# Nanobody mutations against a SUKH-4 family immunity protein

The target is a SUKH-4 family immunity protein: MESDDAIERALTPLRPITYAKIPVEGRWRKPPFPDHLLDGRTVAVVCEDSGISLLGVDRDGGEVLIVGADEGPRPVNRSAALLVACAEVFRKARREAKRAEDDDEELEAIAARTLAAFAEIDPHAVRDENQVWSVAAEELGYGL

Starting nanobody, numbered sequentially along the chain: EVQLVESGGGLVQAGGSLRLSCVASGIGSNLKYMAWYRQPPGNERDWVATIILGITIYADSVKGRFTVSRDNAKNTLYLQMNSLEPEDTATYYCWDLNKDIWGQGTLVTVSS

A model of the two together, with the target as the first chain:
């Protein structure tokens, strides 16, 4: 069972968490994390865009999920630790992309390497082109 | 039952170096999801560094001076501390993020 302390200590390397570190909308919460019941799962809410979406950690097994207003849960990472590892890869990739400026070929190469790194860290995170990390990697190719 | 034991602390002059060790033992022990924390005298524990599947992350205050490494054959996590400053004085703990288990700590004192 994922406690508030375990979740917070996993997230600590990224605090304060911004869109640049983990590209999800909303307000990042600190403990205590409220519980949200979702398809029979108890999920600790770590980030919430009120009325629109939430990011949470399943208290049973630690899966990181994102949920929209009228959607079922979609996976982000298999754990908070893996979310943090992906965020660190993304931080480094963003610095590379900034140095590449308008070099489209280099931006595409950065995006491809980043997606591959995400897949190596946590294949669960990038199975679908619409997942958070899949979109984040793609956007590096646009210079975003 | 997993146990973590830190060692290598001591007294060192500012500008000096120390290497801390964290030996993991017990059934199911591994070094995949580990962190170093420190607790300065009279203060809360502060995050120092994290290693997750080979990805290392450092607190800004230690970046460039401290390095985390692993010896999987010895089931040991290391913290190499260079260019030590008096502000680095603390009890240093290793922590298994996945099992939520802490070591007992090792004291580092950096004299000016």
């Amino acid at each position: 069972m994922e406690s508030d302390d375990a979740i917070e200590r996993a997230l600590t390397p990224l605090r304060p968490i911004t869109y640049a570190k983990i590209p999800v909308e909303g307000r990042w919460r600190k403990p205590p994390f409220p519980d949200h019941l979702l398809d029979g799962r108890t999920v600790a809410v770590v980030c919430e865009d009120s009325g629109i979406s939430l990011l949470g950690v399943d208290r049973d097994g630690g899966e990181v999920l994102i949920v929209g207003a009228d959607e079922g849960p979609r996976p982000v990472n298999r754990s908070a630790a893996l979310l943090v590892a992906c965020a660190e890869v993304f931080r480094k990739a963003r610095r590379e992309a900034k140095r590449a400026e308008d070099d489209d070929e280099e931006l595409e190469a950065i995006a491809a390497r980043t997606l591959a790194a995400f897949a190596e860290i946590d294949p669960h995170a990038v199975r679908d082109e619409n997942q958070v990390w899949s979109v984040a990697a793609e956007e590096l190719g646009y210079g975003l | 039952e997993v146990q973590l034991v830190e060692s290598g602390g001591g007294l060192v002059q500012a500008g000096g170096s120390l290497r801390l060790s964290c030996v993991a033992s017990g059934i199911g022990s591994n070094l995949k999801y580990m962190a170093w924390y420190r607790q300065p005298p009279g203060n809360e524990r502060d995050w120092v560094a994290t290693i997750i599947l080979g990805i290392t992350i450092y607190a800004d205050s230690v970046k460039g001076r401290f390095t985390v490494s692993r010896d999987n054959a010895k089931n040991t996590l290391y913290l190499q501390m260079n260019s030590l400053e008096p502000e680095d004085t603390a009890t240093y703990y290793c922590w298994d993020l996945n099992k939520d288990i802490w070591g007992q700590g090792t004291l580092v004192t950096v004299s000016s």

All structures, and all verdicts on whether a mutation strengthens, weakens or preserves binding, are computed rather than measured.

## CDR1 and CDR3

Trial 1. The Y33E variant is predicted to improve binding over the starting design. In CDR1, both tyrosine and glutamate rest against target Ala81, so that contact does not explain the gain. Elsewhere, binder Lys63 no longer sits near target Arg91, which may ease repulsion between positive charges. This variant becomes the template, the design on which further mutations are made.

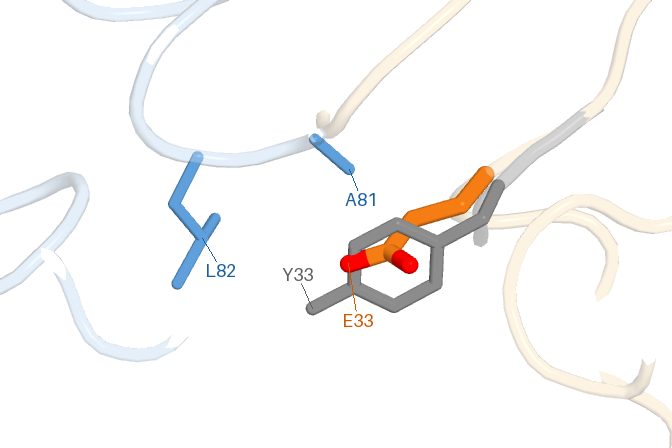
Y33E, with the old side chain in gray, the new one in orange, and target Ala81 and Leu82 in blue. Here and below, any dashes link polar atoms that lie close in one sampled model; a bond that most other predictions lack is treated as absent in the text.

Trial 2. Once D100T is in the sequence, predicted affinity is far lower. Asp100 in CDR3 forms a salt bridge with target Arg9, whereas the variant cannot be placed reliably on the target. Neutral threonine cannot supply that charge pairing, which probably accounts for the loss. The template keeps Asp100.

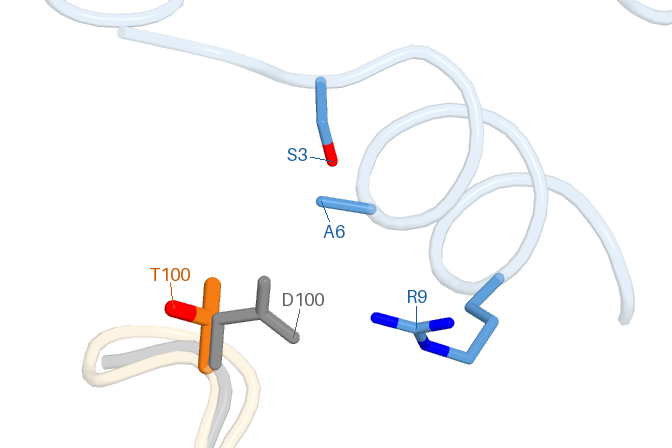
D100T overlaid on the template's pose, with target Ser3, Ala6 and Arg9.

Trial 3. With L97I, the binder is expected to bind more tightly. Leu97 in CDR3 lies against target Ala10, while isoleucine only grazes target Ala10 and Ala81. However, binder framework residue Tyr37 gains a hydrogen bond to the backbone of target Arg9, so the reshaped side chain may let its neighbors settle better. L97I joins the template.

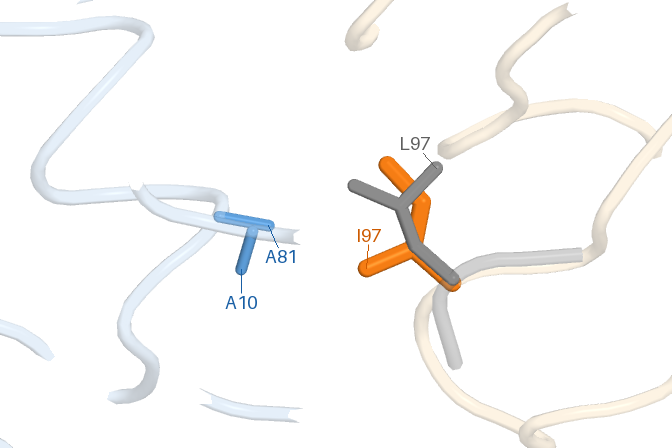
L97I beside target Ala10 and Ala81.

Trial 4. Consider I97V, which hurts modelled binding. Valine keeps the same faint contact with target Ala10 and Ala81, leaving no clear explanation. Being one carbon smaller, it may fill the space less well. The template keeps Ile97.

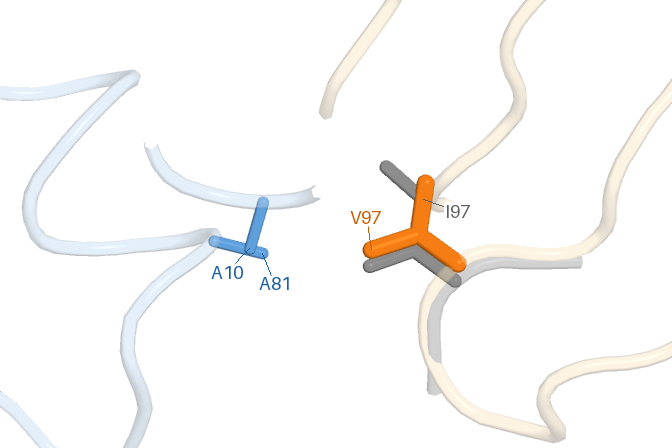
I97V beside target Ala10 and Ala81.

## CDR2 and the neighboring loops

Trial 5. The computed effect of I55V on binding is essentially nothing. Ile55 in CDR2 contacts target Ala85, Glu88 and Ile121. Valine holds the first two and gives up Ile121, suggesting that this longer reach is dispensable. The template is unchanged.

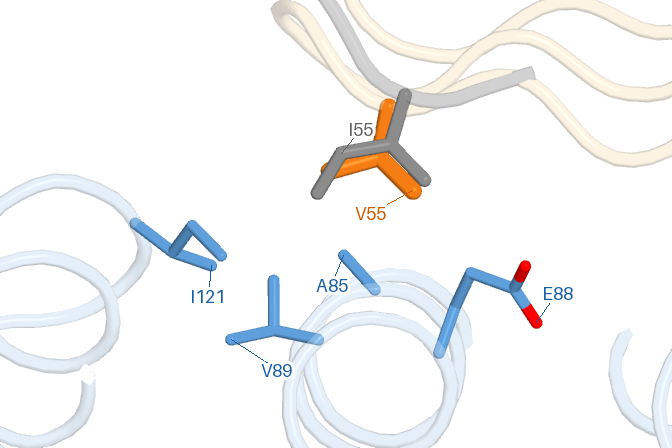
I55V with target Ala85, Glu88, Val89 and Ile121.

Trial 6. Once T56L and N98E are in place, predicted affinity is about the same. Neither Thr56 in CDR2 nor Asn98 in CDR3 has a lasting target contact. The new leucine just brushes target Glu88, and the new glutamate finds no steady partner. Binder Tyr37 loses its hydrogen bond to target Arg9, so that bond may be minor, or its loss offset. Neither mutation is kept.

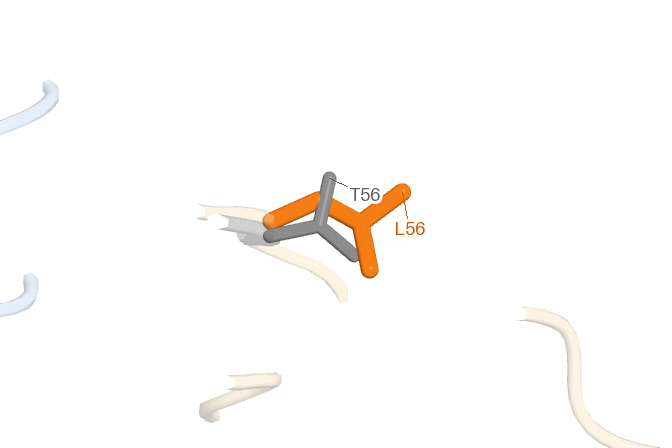
T56L, with no target residue near enough to draw.

Trial 7. With E33F and T56L, the binder is expected to bind much less tightly. Binder residue 33 trades its contact with target Ala81 for one with target Ile121, while binder residue 56 has no steady contact before or after. The bulky ring is a plausible cause, but this pair alone cannot establish that. Both mutations are dropped.

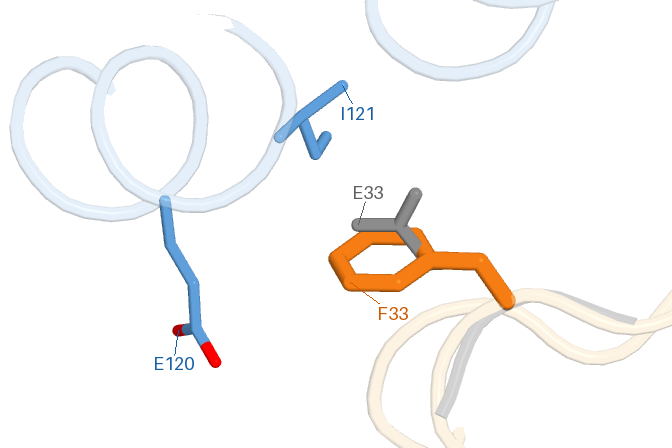
E33F with target Glu120 and Ile121, the old binder overlaid on the new pose.

Trial 8. Take L53W, which is predicted to hurt binding. Leu53 in CDR2 makes a hydrophobic contact with target Ile121. Tryptophan loses it and only skims target Leu82, perhaps because its broad, rigid ring cannot sit where leucine does. The template keeps Leu53.

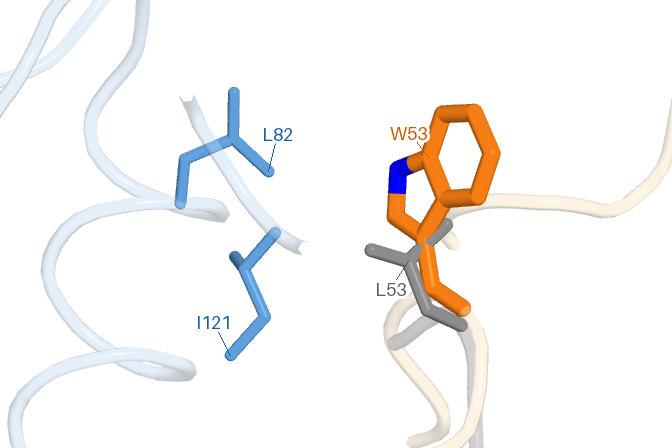
L53W with target Leu82 and Ile121.

Trial 9. What E33F alone does to predicted binding is reduce it sharply. Glutamate contacts target Ala81, whereas phenylalanine contacts both target Ala81 and Leu82, and the binder shifts its pose. A large loss therefore does not require T56L. Since tyrosine also trails glutamate, this site seems to prefer a flexible, acidic side chain to an aromatic one. The template keeps Glu33.

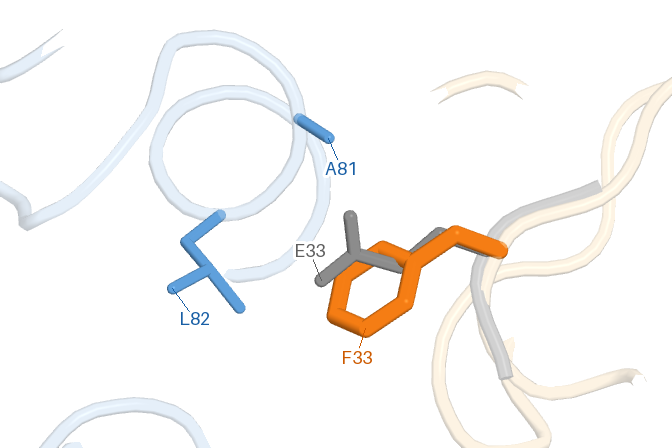
E33F with target Ala81 and Leu82.

## CDR2 against the target helices

Trial 10. Once G54D and I55V are in the sequence, computed affinity is higher. Binder residue 54 has no stable target contact as glycine or aspartate, and valine again keeps target Ala85 and Glu88 while losing Ile121. In CDR3, Trp95 gains a contact with target Ala10. Because I55V alone is neutral, the gain probably depends on G54D, by itself or together with the valine. Replacing glycine may steady the loop. Both mutations join the template.

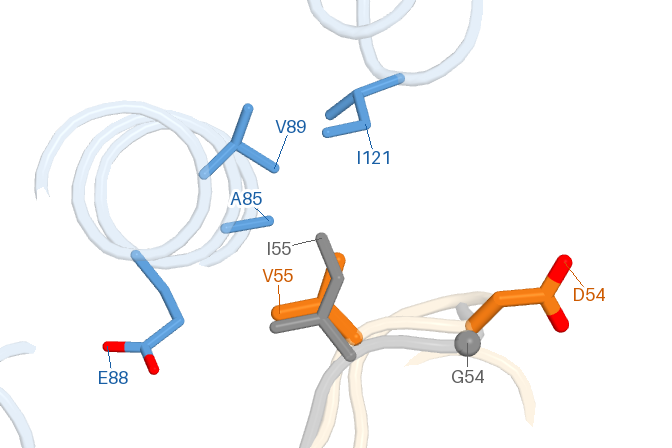
G54D and I55V with target Ala85, Glu88, Val89 and Ile121.

Trial 11. With I57P, the binder is expected to bind far less tightly. Both side chains lie against target Pro13 and Glu88, so the contacts do not explain the drop. Proline restricts the backbone and lacks an amide hydrogen, which may distort this end of CDR2. The template keeps Ile57.

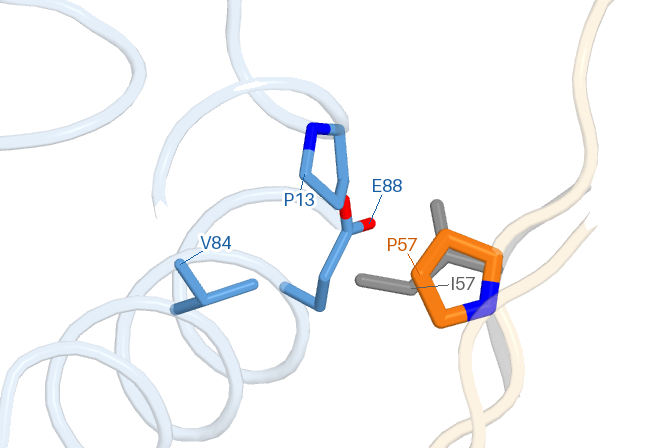
I57P with target Pro13, Val84 and Glu88.

Trial 12. Consider L53V, which leaves modelled binding about the same. Leucine's close contact with target Ile121 becomes a light touch. Set beside the tryptophan result, this suggests that the site accepts a smaller aliphatic residue more readily than a large ring. The template keeps Leu53.

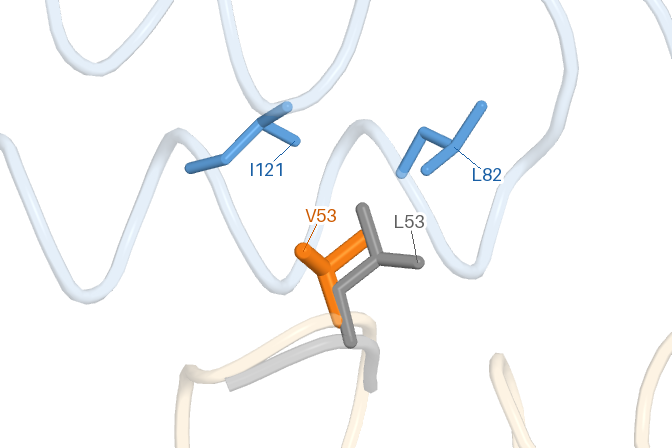
L53V with target Leu82 and Ile121.

Trial 13. The I52R variant is predicted to reduce binding greatly. Ile52 in CDR2 covers a nonpolar helical patch of target Ala81, Val84 and Ala85, and with arginine no dependable pose emerges. A long, charged side chain is probably hard to bury there. The template keeps Ile52.

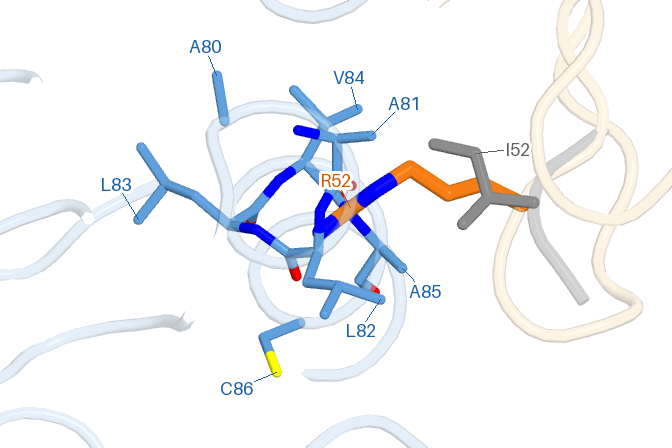
I52R overlaid on the template's pose, with target residues including Ala81, Val84 and Ala85.

Trial 14. Once T50V and I57Y are in place, predicted affinity is much lower. In the template's CDR2, Thr50 and Ile57 both meet target Pro13, and the isoleucine also meets target Glu88. The variant's placement is too uncertain to assign contacts. Losing threonine's hydroxyl, adding tyrosine's bulk, or both could be responsible. Neither mutation is kept.

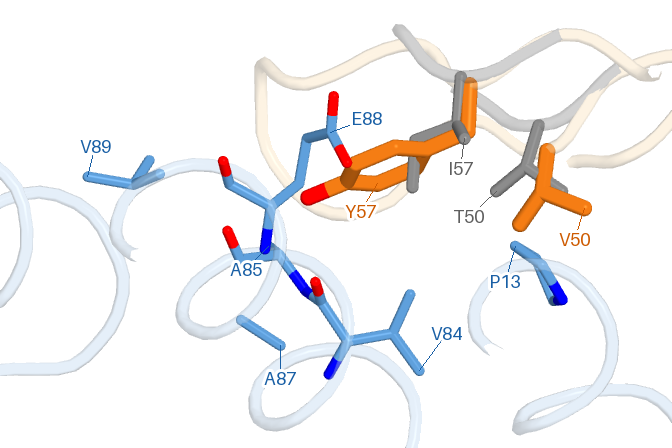
T50V and I57Y overlaid on the template's pose, with target residues including Pro13, Val84 and Glu88.

Trial 15. With T50V and L53N, the binder is expected to bind much more weakly. The original residues contact target Pro13 and Ile121 respectively, and the variant has no trustworthy pose. T50V is shared with the previous trial, which makes it suspect, but it is not tested alone, and polar asparagine may also suit target Ile121 poorly. The template is unchanged.

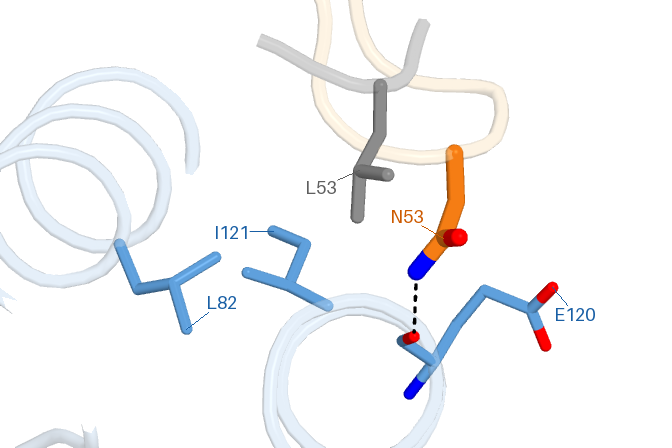
L53N with target Leu82, Glu120 and Ile121.

Trial 16. Take I57S, which badly hurts predicted binding. Isoleucine spans target Pro13 and Glu88, while the serine variant finds no convincing placement. Serine is probably too small and polar to cover that surface. Together with proline's result, this suggests a need for nonpolar bulk on an unrestricted backbone. The template keeps Ile57.

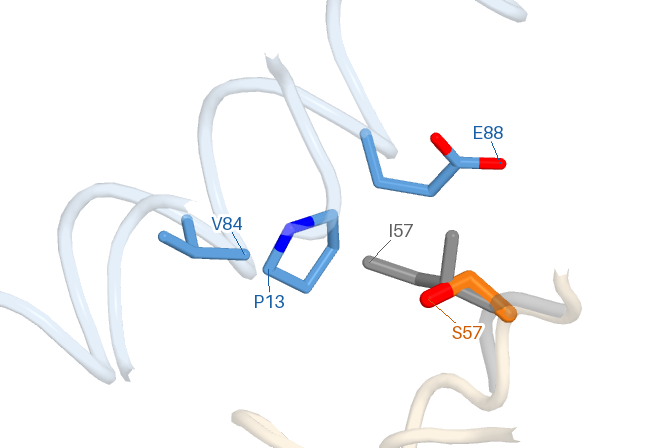
I57S overlaid on the template's pose, with target Pro13, Val84 and Glu88.

## The whole interface

The best design carries Y33E, G54D, I55V and L97I. Its interface is modelled with confidence, and it is predicted to bind far better than the starting nanobody.

Final sequence: EVQLVESGGGLVQAGGSLRLSCVASGIGSNLKEMAWYRQPPGNERDWVATIILDVTIYADSVKGRFTVSRDNAKNTLYLQMNSLEPEDTATYYCWDINKDIWGQGTLVTVSS

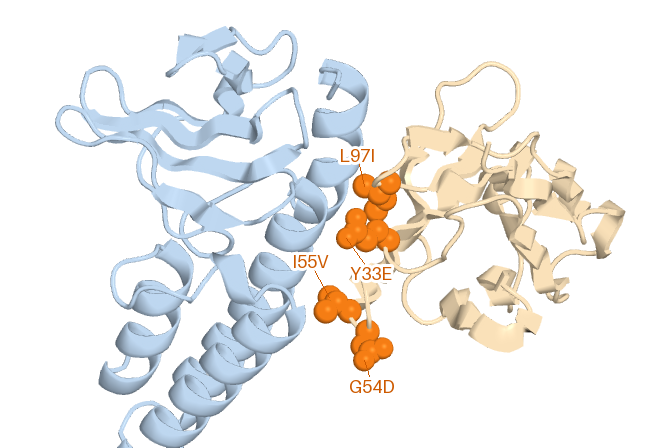
The final complex, with the target in pale blue, the binder in pale orange, and side chains that differ from the start as orange spheres.

The predictions favor a binder that covers the target's nonpolar helical surfaces with medium-sized aliphatic side chains from CDR2. Binder Ile52 sits on target Ala81, Val84 and Ala85, and binder Ile57 on target Pro13 and Glu88. There is more latitude at binder position 53, facing target Ile121, where leucine or valine serves, and at binder position 55, facing target Ala85 and Glu88, where isoleucine or valine does.

Around target Arg9, the models favor a negative charge from binder Asp100, accompanied by the aromatic rings of binder Tyr37, Trp95 and Trp102. Binder Trp47 and Thr50 add cover for target Pro13. The binder also fares best with glutamate at 33, isoleucine at 97, and aspartate at 54 alongside valine at 55.

In the binder, the predictions argue against aromatic rings at 33, tryptophan at 53, arginine at 52, proline or serine at 57, and removing the charge at 100. They also disfavor T50V paired with either I57Y or L53N, although each mutation's share of those losses is unresolved.